# Stepwise substitutions in a nanobody against a Piscirickettsiaceae transporter

The target is a transporter from Piscirickettsiaceae, or possibly one domain of it.

Target sequence: MAIQMIQKSLLTMKKFKSALPSALLLIYFHPTLAWTAETEAQILLGGFYASGQSDITASSDSEVIGLPIGLNVQKGRWSGSVLTSYLNAYRKDDTLTNQSVSGIGDTFITLGYDLTQMPWITLSLNHKIPTGSVEKGLSTGEADTGVQLDYFNTLSTSNSVFASVGYKSVGRVSGVAMQDPMNASAGMSHFLTKSVYIGGSIDYNESIYKELKDTTGVSLFSGISLSKRHQLLLTTYYDNTDSYQISANISIALFD

Starting nanobody, numbered sequentially along the chain: QVQLQESGGGLVQAGGSLRLSCAASGTTYRIIVMGWYRQAPGKEREFVATINSNGGTDYADSVKGRFTISRDNAKNTVYLQMNSLKPEDTAVYYCAVHKMQFRAYGLFYLYWGQGTQVTVSS

All structures and binding effects described here are inferred by computation, and none has been measured.

## Step 1. Positions 53 and 103

Changing serine 53 to arginine and arginine 103 to serine weakens predicted binding relative to the starting design. In CDR2, Arg53 keeps the packing against target Met118 and adds a hydrogen bond to Gln117. In CDR3, Ser103 gives up the salt bridge to target Asp150. Hydrogen bonds from binder Arg30 and Asn54 also disappear. This step alone cannot separate the two substitutions, and neither is kept.

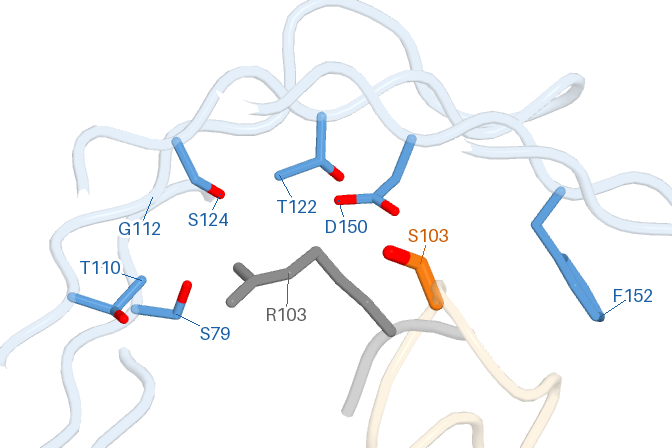
Arginine 103 to serine, with the old side chain gray, the new one orange and target residues, including Thr122, Asp150 and Phe152, blue. Throughout, dashed lines are the polar contacts of just the one model drawn; the discussion ignores those that don't recur across predictions.

## Step 2. Position 102

With phenylalanine 102 changed to arginine, the design comes out behind the start in the prediction. The CDR3 ring rests against target Asn72, whereas arginine only grazes Asn72, Ser79 and Thr110. Binder Arg103 gains a salt bridge to target Asp114, but Arg102 finds no acidic partner. A flexible cation probably suits this uncharged patch less well than a flat ring.

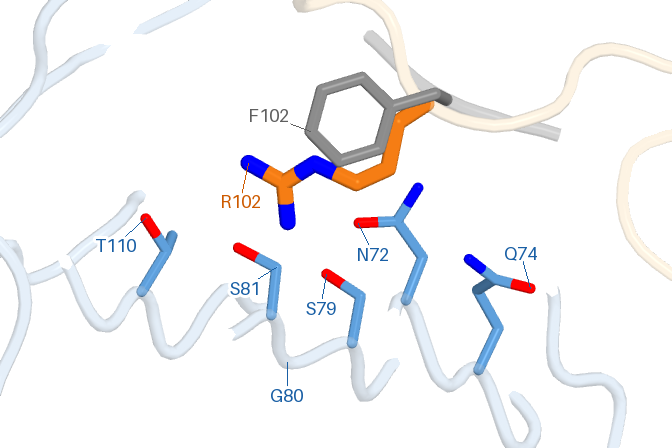
Phenylalanine 102 to arginine, with target Asn72, Ser79 and Thr110.

## Step 3. Positions 53 and 58

Predicted binding is far weaker after changing serine 53 to isoleucine and aspartate 58 to threonine. The original CDR2 residues lie against target Met118 and Thr157, respectively. The variant cannot be placed reliably on the target, so contacts cannot explain the loss or assign it to either substitution. The starting design is retained.

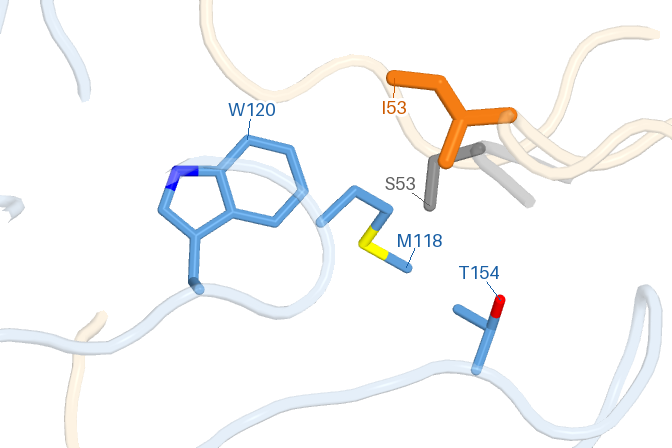
Serine 53 to isoleucine, with target Met118, Trp120 and Thr154.

## Step 4. Position 103

On its own, arginine 103 to serine leaves predicted binding about the same and is not adopted. The salt bridge to target Asp150 gives way to a marginal contact with Met5, so that charge pair appears dispensable. The loss in step 1 therefore probably arises from binder Arg53, alone or in combination with Ser103.

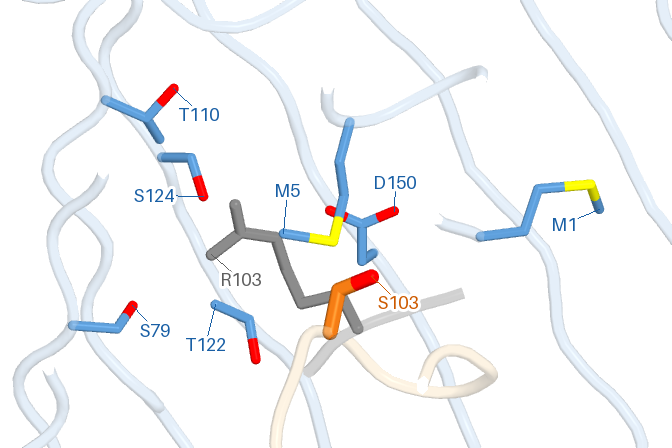
Arginine 103 to serine, with target Met5, Thr122 and Asp150.

## Step 5. Position 32

Changing isoleucine 32 to glutamine puts the design behind the start in the prediction. Like isoleucine, the new CDR1 residue contacts target Phe152, and it adds packing and a hydrogen bond with Trp120. However, binder Thr50 and Asn52 lose their hydrogen bonds to target Thr157 and Thr154. These losses, or the cost of burying an amide among aromatic rings, may outweigh the gain.

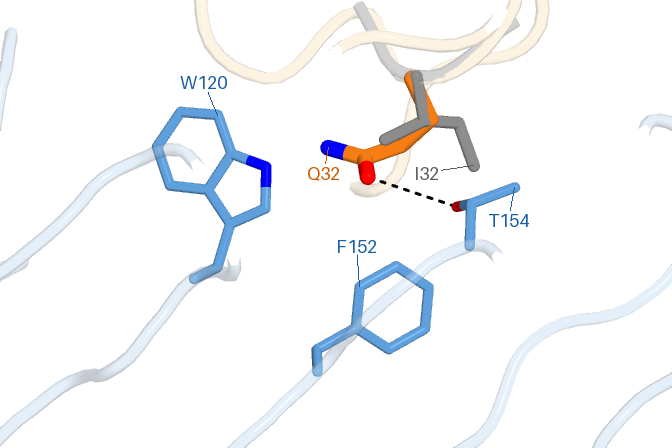
Isoleucine 32 to glutamine, with target Trp120, Phe152 and Thr154.

## Step 6. Positions 103 and 109

Together, arginine 103 to proline and tyrosine 109 to alanine make predicted binding far stronger, and this variant becomes the best design so far. Pro103 abandons the salt bridge to target Asp150 and has no stable contact. Tyr109 had packed against target Arg229 and Gln231 and hydrogen-bonded to Ser251, while alanine only brushes Ser225, Lys228 and Gln231.

Elsewhere, binder Thr27, Ile32 and Phe108 gain packing against target Thr39, Phe191 and Ser195, respectively, although Phe108 leaves target Phe152. Proline may restrict the CDR3 backbone while alanine gives the loop room to settle, but neither substitution is tested alone.

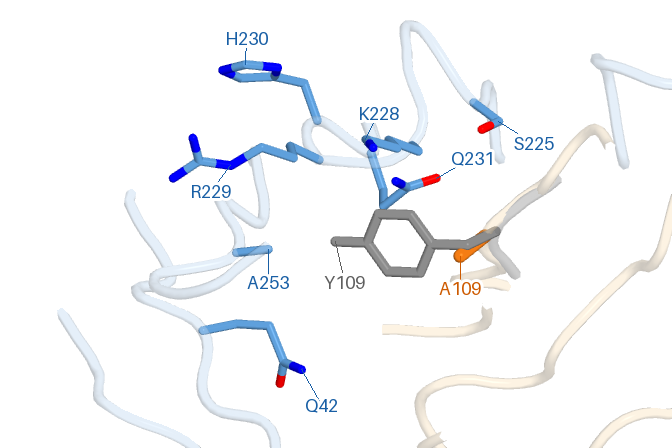
Tyrosine 109 to alanine, with target Ser225, Lys228, Arg229 and Gln231.

## Step 7. Position 104

Alanine 104 to serine comes out behind the best design so far in the prediction and is dropped. The CDR3 alanine has no persistent partner, whereas serine touches target Met1. Binder Ile32 loses target Phe191, and binder Phe108 returns to target Phe152 from Ser195 and Val196. This partial reversal of the step 6 arrangement may account for the result.

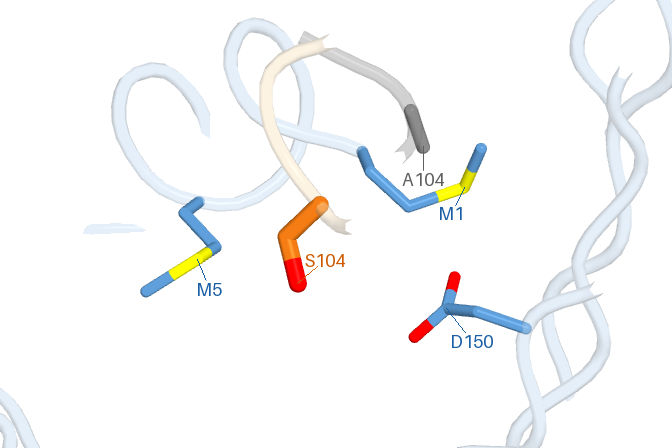
Alanine 104 to serine, with the old binder superposed on the new pose and target Met1, Met5 and Asp150 shown.

## Step 8. Positions 30 and 101

Changing arginine 30 to threonine and glutamine 101 to asparagine gives far weaker predicted binding. In CDR1, Thr30 still contacts target Trp120 but cannot replace the salt bridge to Asp114. In CDR3, the shorter Asn101 loses the hydrogen bond to target Ser251. The nanobody shifts, and its Thr27 stops packing against target Glu38 and Thr39. Either original side chain could help hold the orientation, and both stay.

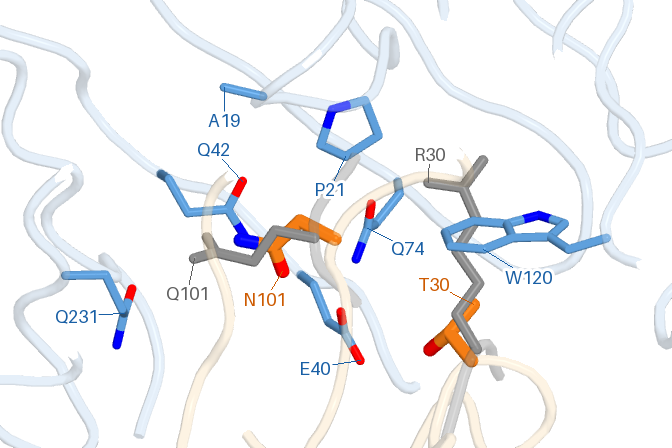
Arginine 30 to threonine and glutamine 101 to asparagine, with target Glu40, Gln42, Trp120 and Gln231.

## Step 9. Position 100

The design falls far behind in the prediction when methionine 100 is changed to alanine. The CDR3 methionine lies against target Phe152, which a methyl group scarcely reaches. The binding orientation changes, and binder Ile32 loses its contact with target Phe191. A large hydrophobic side chain appears necessary to cover this aromatic surface, and methionine is kept.

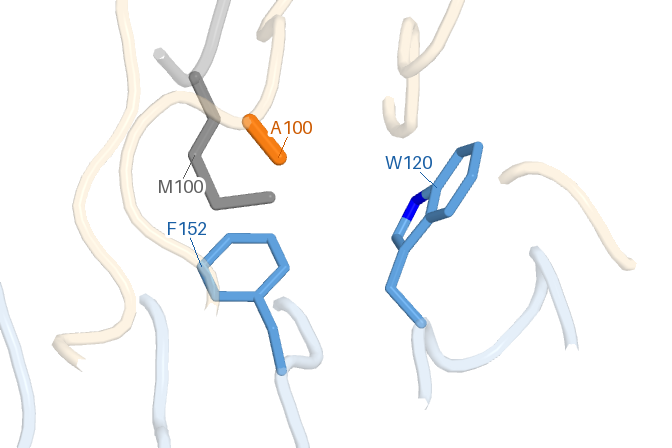
Methionine 100 to alanine, with target Trp120 and Phe152.

## Step 10. Positions 26 and 103

Glycine 26 to alanine, combined with proline 103 to leucine, weakens predicted binding. Ala26 in CDR1 loses faint contacts with target Ala37 and Glu38. Leu103, unlike proline, packs against target Trp120 and Phe152, but binder Arg30 and Thr27 lose packing. Glycine and proline both have unusual backbone preferences, so replacing either could disturb a loop. Neither substitution is carried forward.

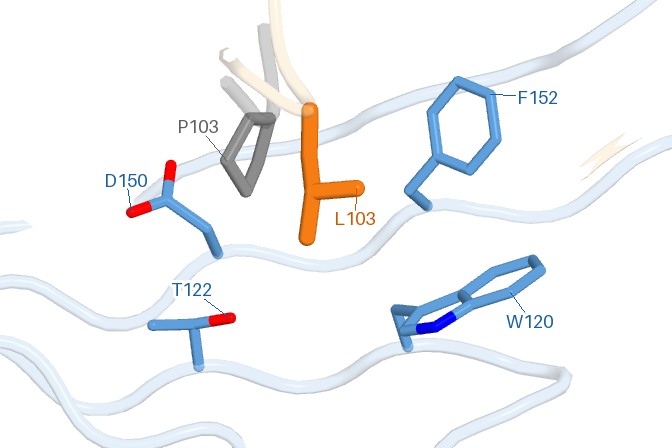
Proline 103 to leucine, with target Trp120, Asp150 and Phe152.

## Step 11. Positions 31 and 100

The prediction is essentially unchanged by isoleucine 31 to leucine and methionine 100 to isoleucine, and the pair is not adopted. Either CDR1 residue at position 31 only skims target Met118 and Trp120. Ile100 preserves the contact with target Phe152 and also reaches Tyr197. Alongside step 9, this suggests that hydrophobic bulk matters more than methionine itself.

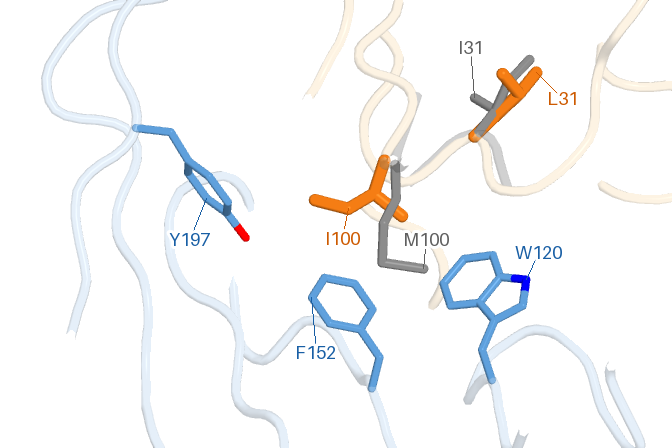
Methionine 100 to isoleucine and isoleucine 31 to leucine, with target Trp120, Phe152 and Tyr197.

## Step 12. Positions 105 and 111

With tyrosine 105 changed to isoleucine and tyrosine 111 to methionine, predicted binding is far weaker. Within CDR3, Ile105 meets target Leu233 where tyrosine had no consistent contact, and Met111 preserves the packing against target Lys228. These local contacts do not explain the drop. The cause may be indirect, since binder Ile32 and His98 lose packing and Ser53 loses its hydrogen bond to target Thr154. Both tyrosines stay.

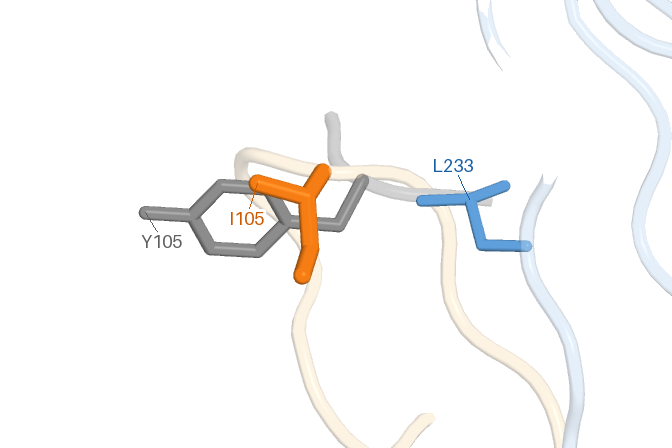
Tyrosine 105 to isoleucine, with target Leu233.

## Step 13. Positions 30 and 53

Changing arginine 30 to glycine and serine 53 to alanine leaves the design behind in the prediction. Gly30 forfeits the salt bridge to target Asp114 and most contact with Trp120. Ala53 still touches target Met118, but loses Trp120 and has no hydroxyl for Thr154. Either missing polar interaction could contribute, and the pair is discarded.

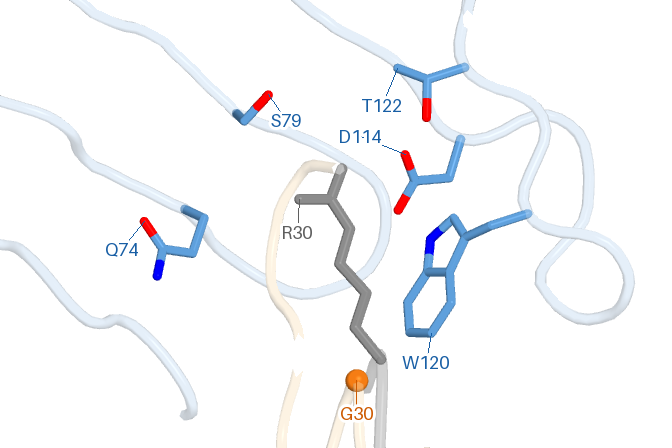
Arginine 30 to glycine, with target Asp114, Trp120 and Thr122.

## Step 14. Position 52

Asparagine 52 to aspartate comes out ahead in the prediction and gives the new best design so far. This CDR2 residue still lies against target Thr154, Ser156 and Thr157. It trades hydrogen bonds with Thr154 and the Ser156 backbone for one with the Thr157 backbone. A carboxylate is a strong acceptor for a backbone NH, which may explain the gain. Binder Gln1 also adds a backbone hydrogen bond to target Glu40.

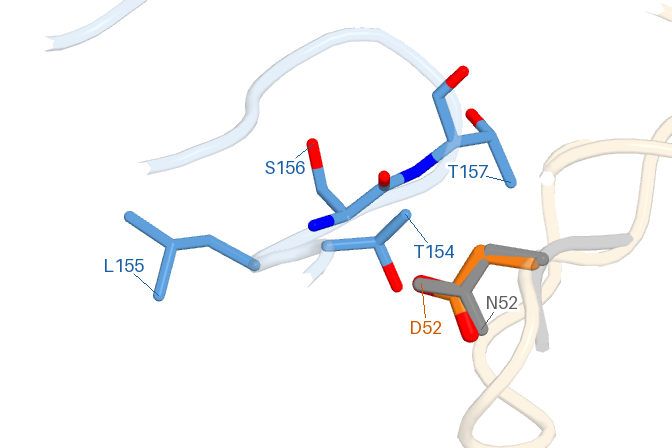
Asparagine 52 to aspartate, with target Thr154, Ser156 and Thr157.

## Step 15. Position 104

In the design carrying Asp52, alanine 104 to serine comes out level in the prediction and is not kept. Both side chains make only glancing contact with target Leu233, and binder Ala109 loses its packing against target Gln231. The contrast with step 7 suggests that the cost of this substitution depends on the surrounding design.

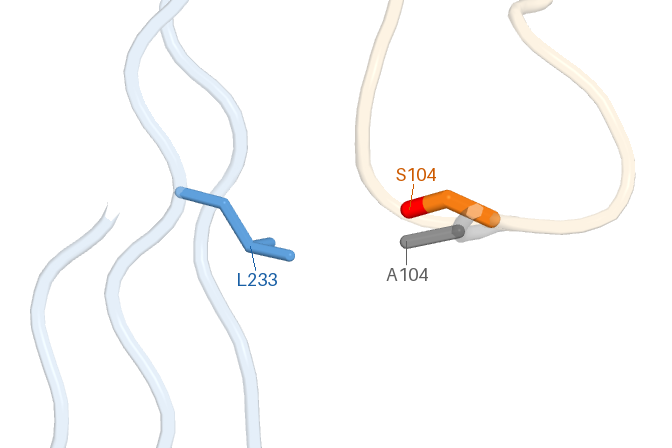
Alanine 104 to serine, with target Leu233.

## Step 16. Positions 104 and 105

Predicted binding holds about steady when alanine 104 is changed to serine and tyrosine 105 to glycine. Position 104 remains peripheral. In the best design so far, Tyr105 now hydrogen-bonds to target Asp150 and packs against it, Phe152 and Phe162, nearly all of which glycine gives up. New packing of binder Pro103 against target Thr122 and Asp150 may compensate. Neither substitution is retained.

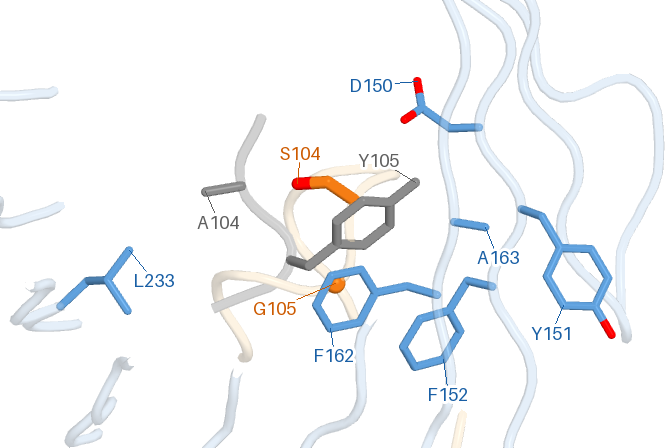
Tyrosine 105 to glycine and alanine 104 to serine, with target Asp150, Phe152, Phe162 and Leu233.

## Step 17. Position 29

Tyrosine 29 to arginine makes little difference to predicted binding and is not adopted. The CDR1 arginine keeps the packing against target Gly76 and Arg77 but loses Gln117. It gains a salt bridge to target Asp114 and a backbone hydrogen bond to Trp120. Repulsion from the target's nearby Arg77 plausibly cancels these gains.

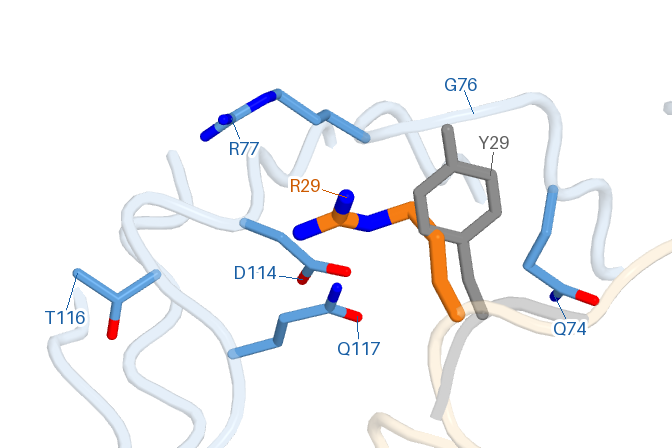
Tyrosine 29 to arginine, with target Gly76, Arg77, Asp114 and Gln117.

## The final design and what the predictions favor

The best design overall carries asparagine 52 to aspartate, arginine 103 to proline and tyrosine 109 to alanine. Its predicted binding is far stronger than that of the start, and its interface is modelled with confidence.

Final sequence: QVQLQESGGGLVQAGGSLRLSCAASGTTYRIIVMGWYRQAPGKEREFVATIDSNGGTDYADSVKGRFTISRDNAKNTVYLQMNSLKPEDTAVYYCAVHKMQFPAYGLFALYWGQGTQVTVSS

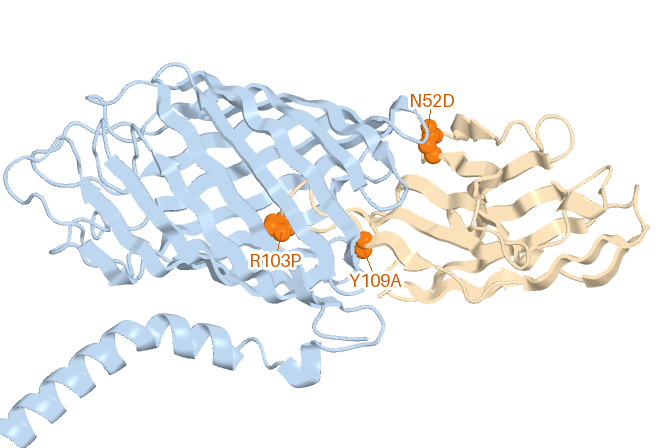
The final complex, with the target pale blue, the binder pale orange and the side chains that differ from the start as orange spheres.

The predictions favor hydrophobic side chains over the target's aromatic surface of Trp120, Phe152, Phe191 and Tyr197. Binder Ile32, Met100 and Phe108 cover this area. Position 100 appears to accept isoleucine but not alanine, and position 32 fares better with isoleucine than glutamine.

Around this core, the favored polar contacts include binder Asp52 against the target Thr157 backbone. Binder Arg30 paired with target Asp114, and the small hydroxyl of binder Ser53 near target Thr154, also appear useful, although both are altered only in paired substitutions.

In CDR3, the predictions favor Pro103 together with Ala109, phenylalanine over arginine at 102, and avoiding the combination of Ile105 and Met111. Extra contacts alone are a poor guide: a salt bridge from position 29 or 103 brings no clear predicted benefit, and a local gain can be outweighed when packing or hydrogen bonds are lost elsewhere.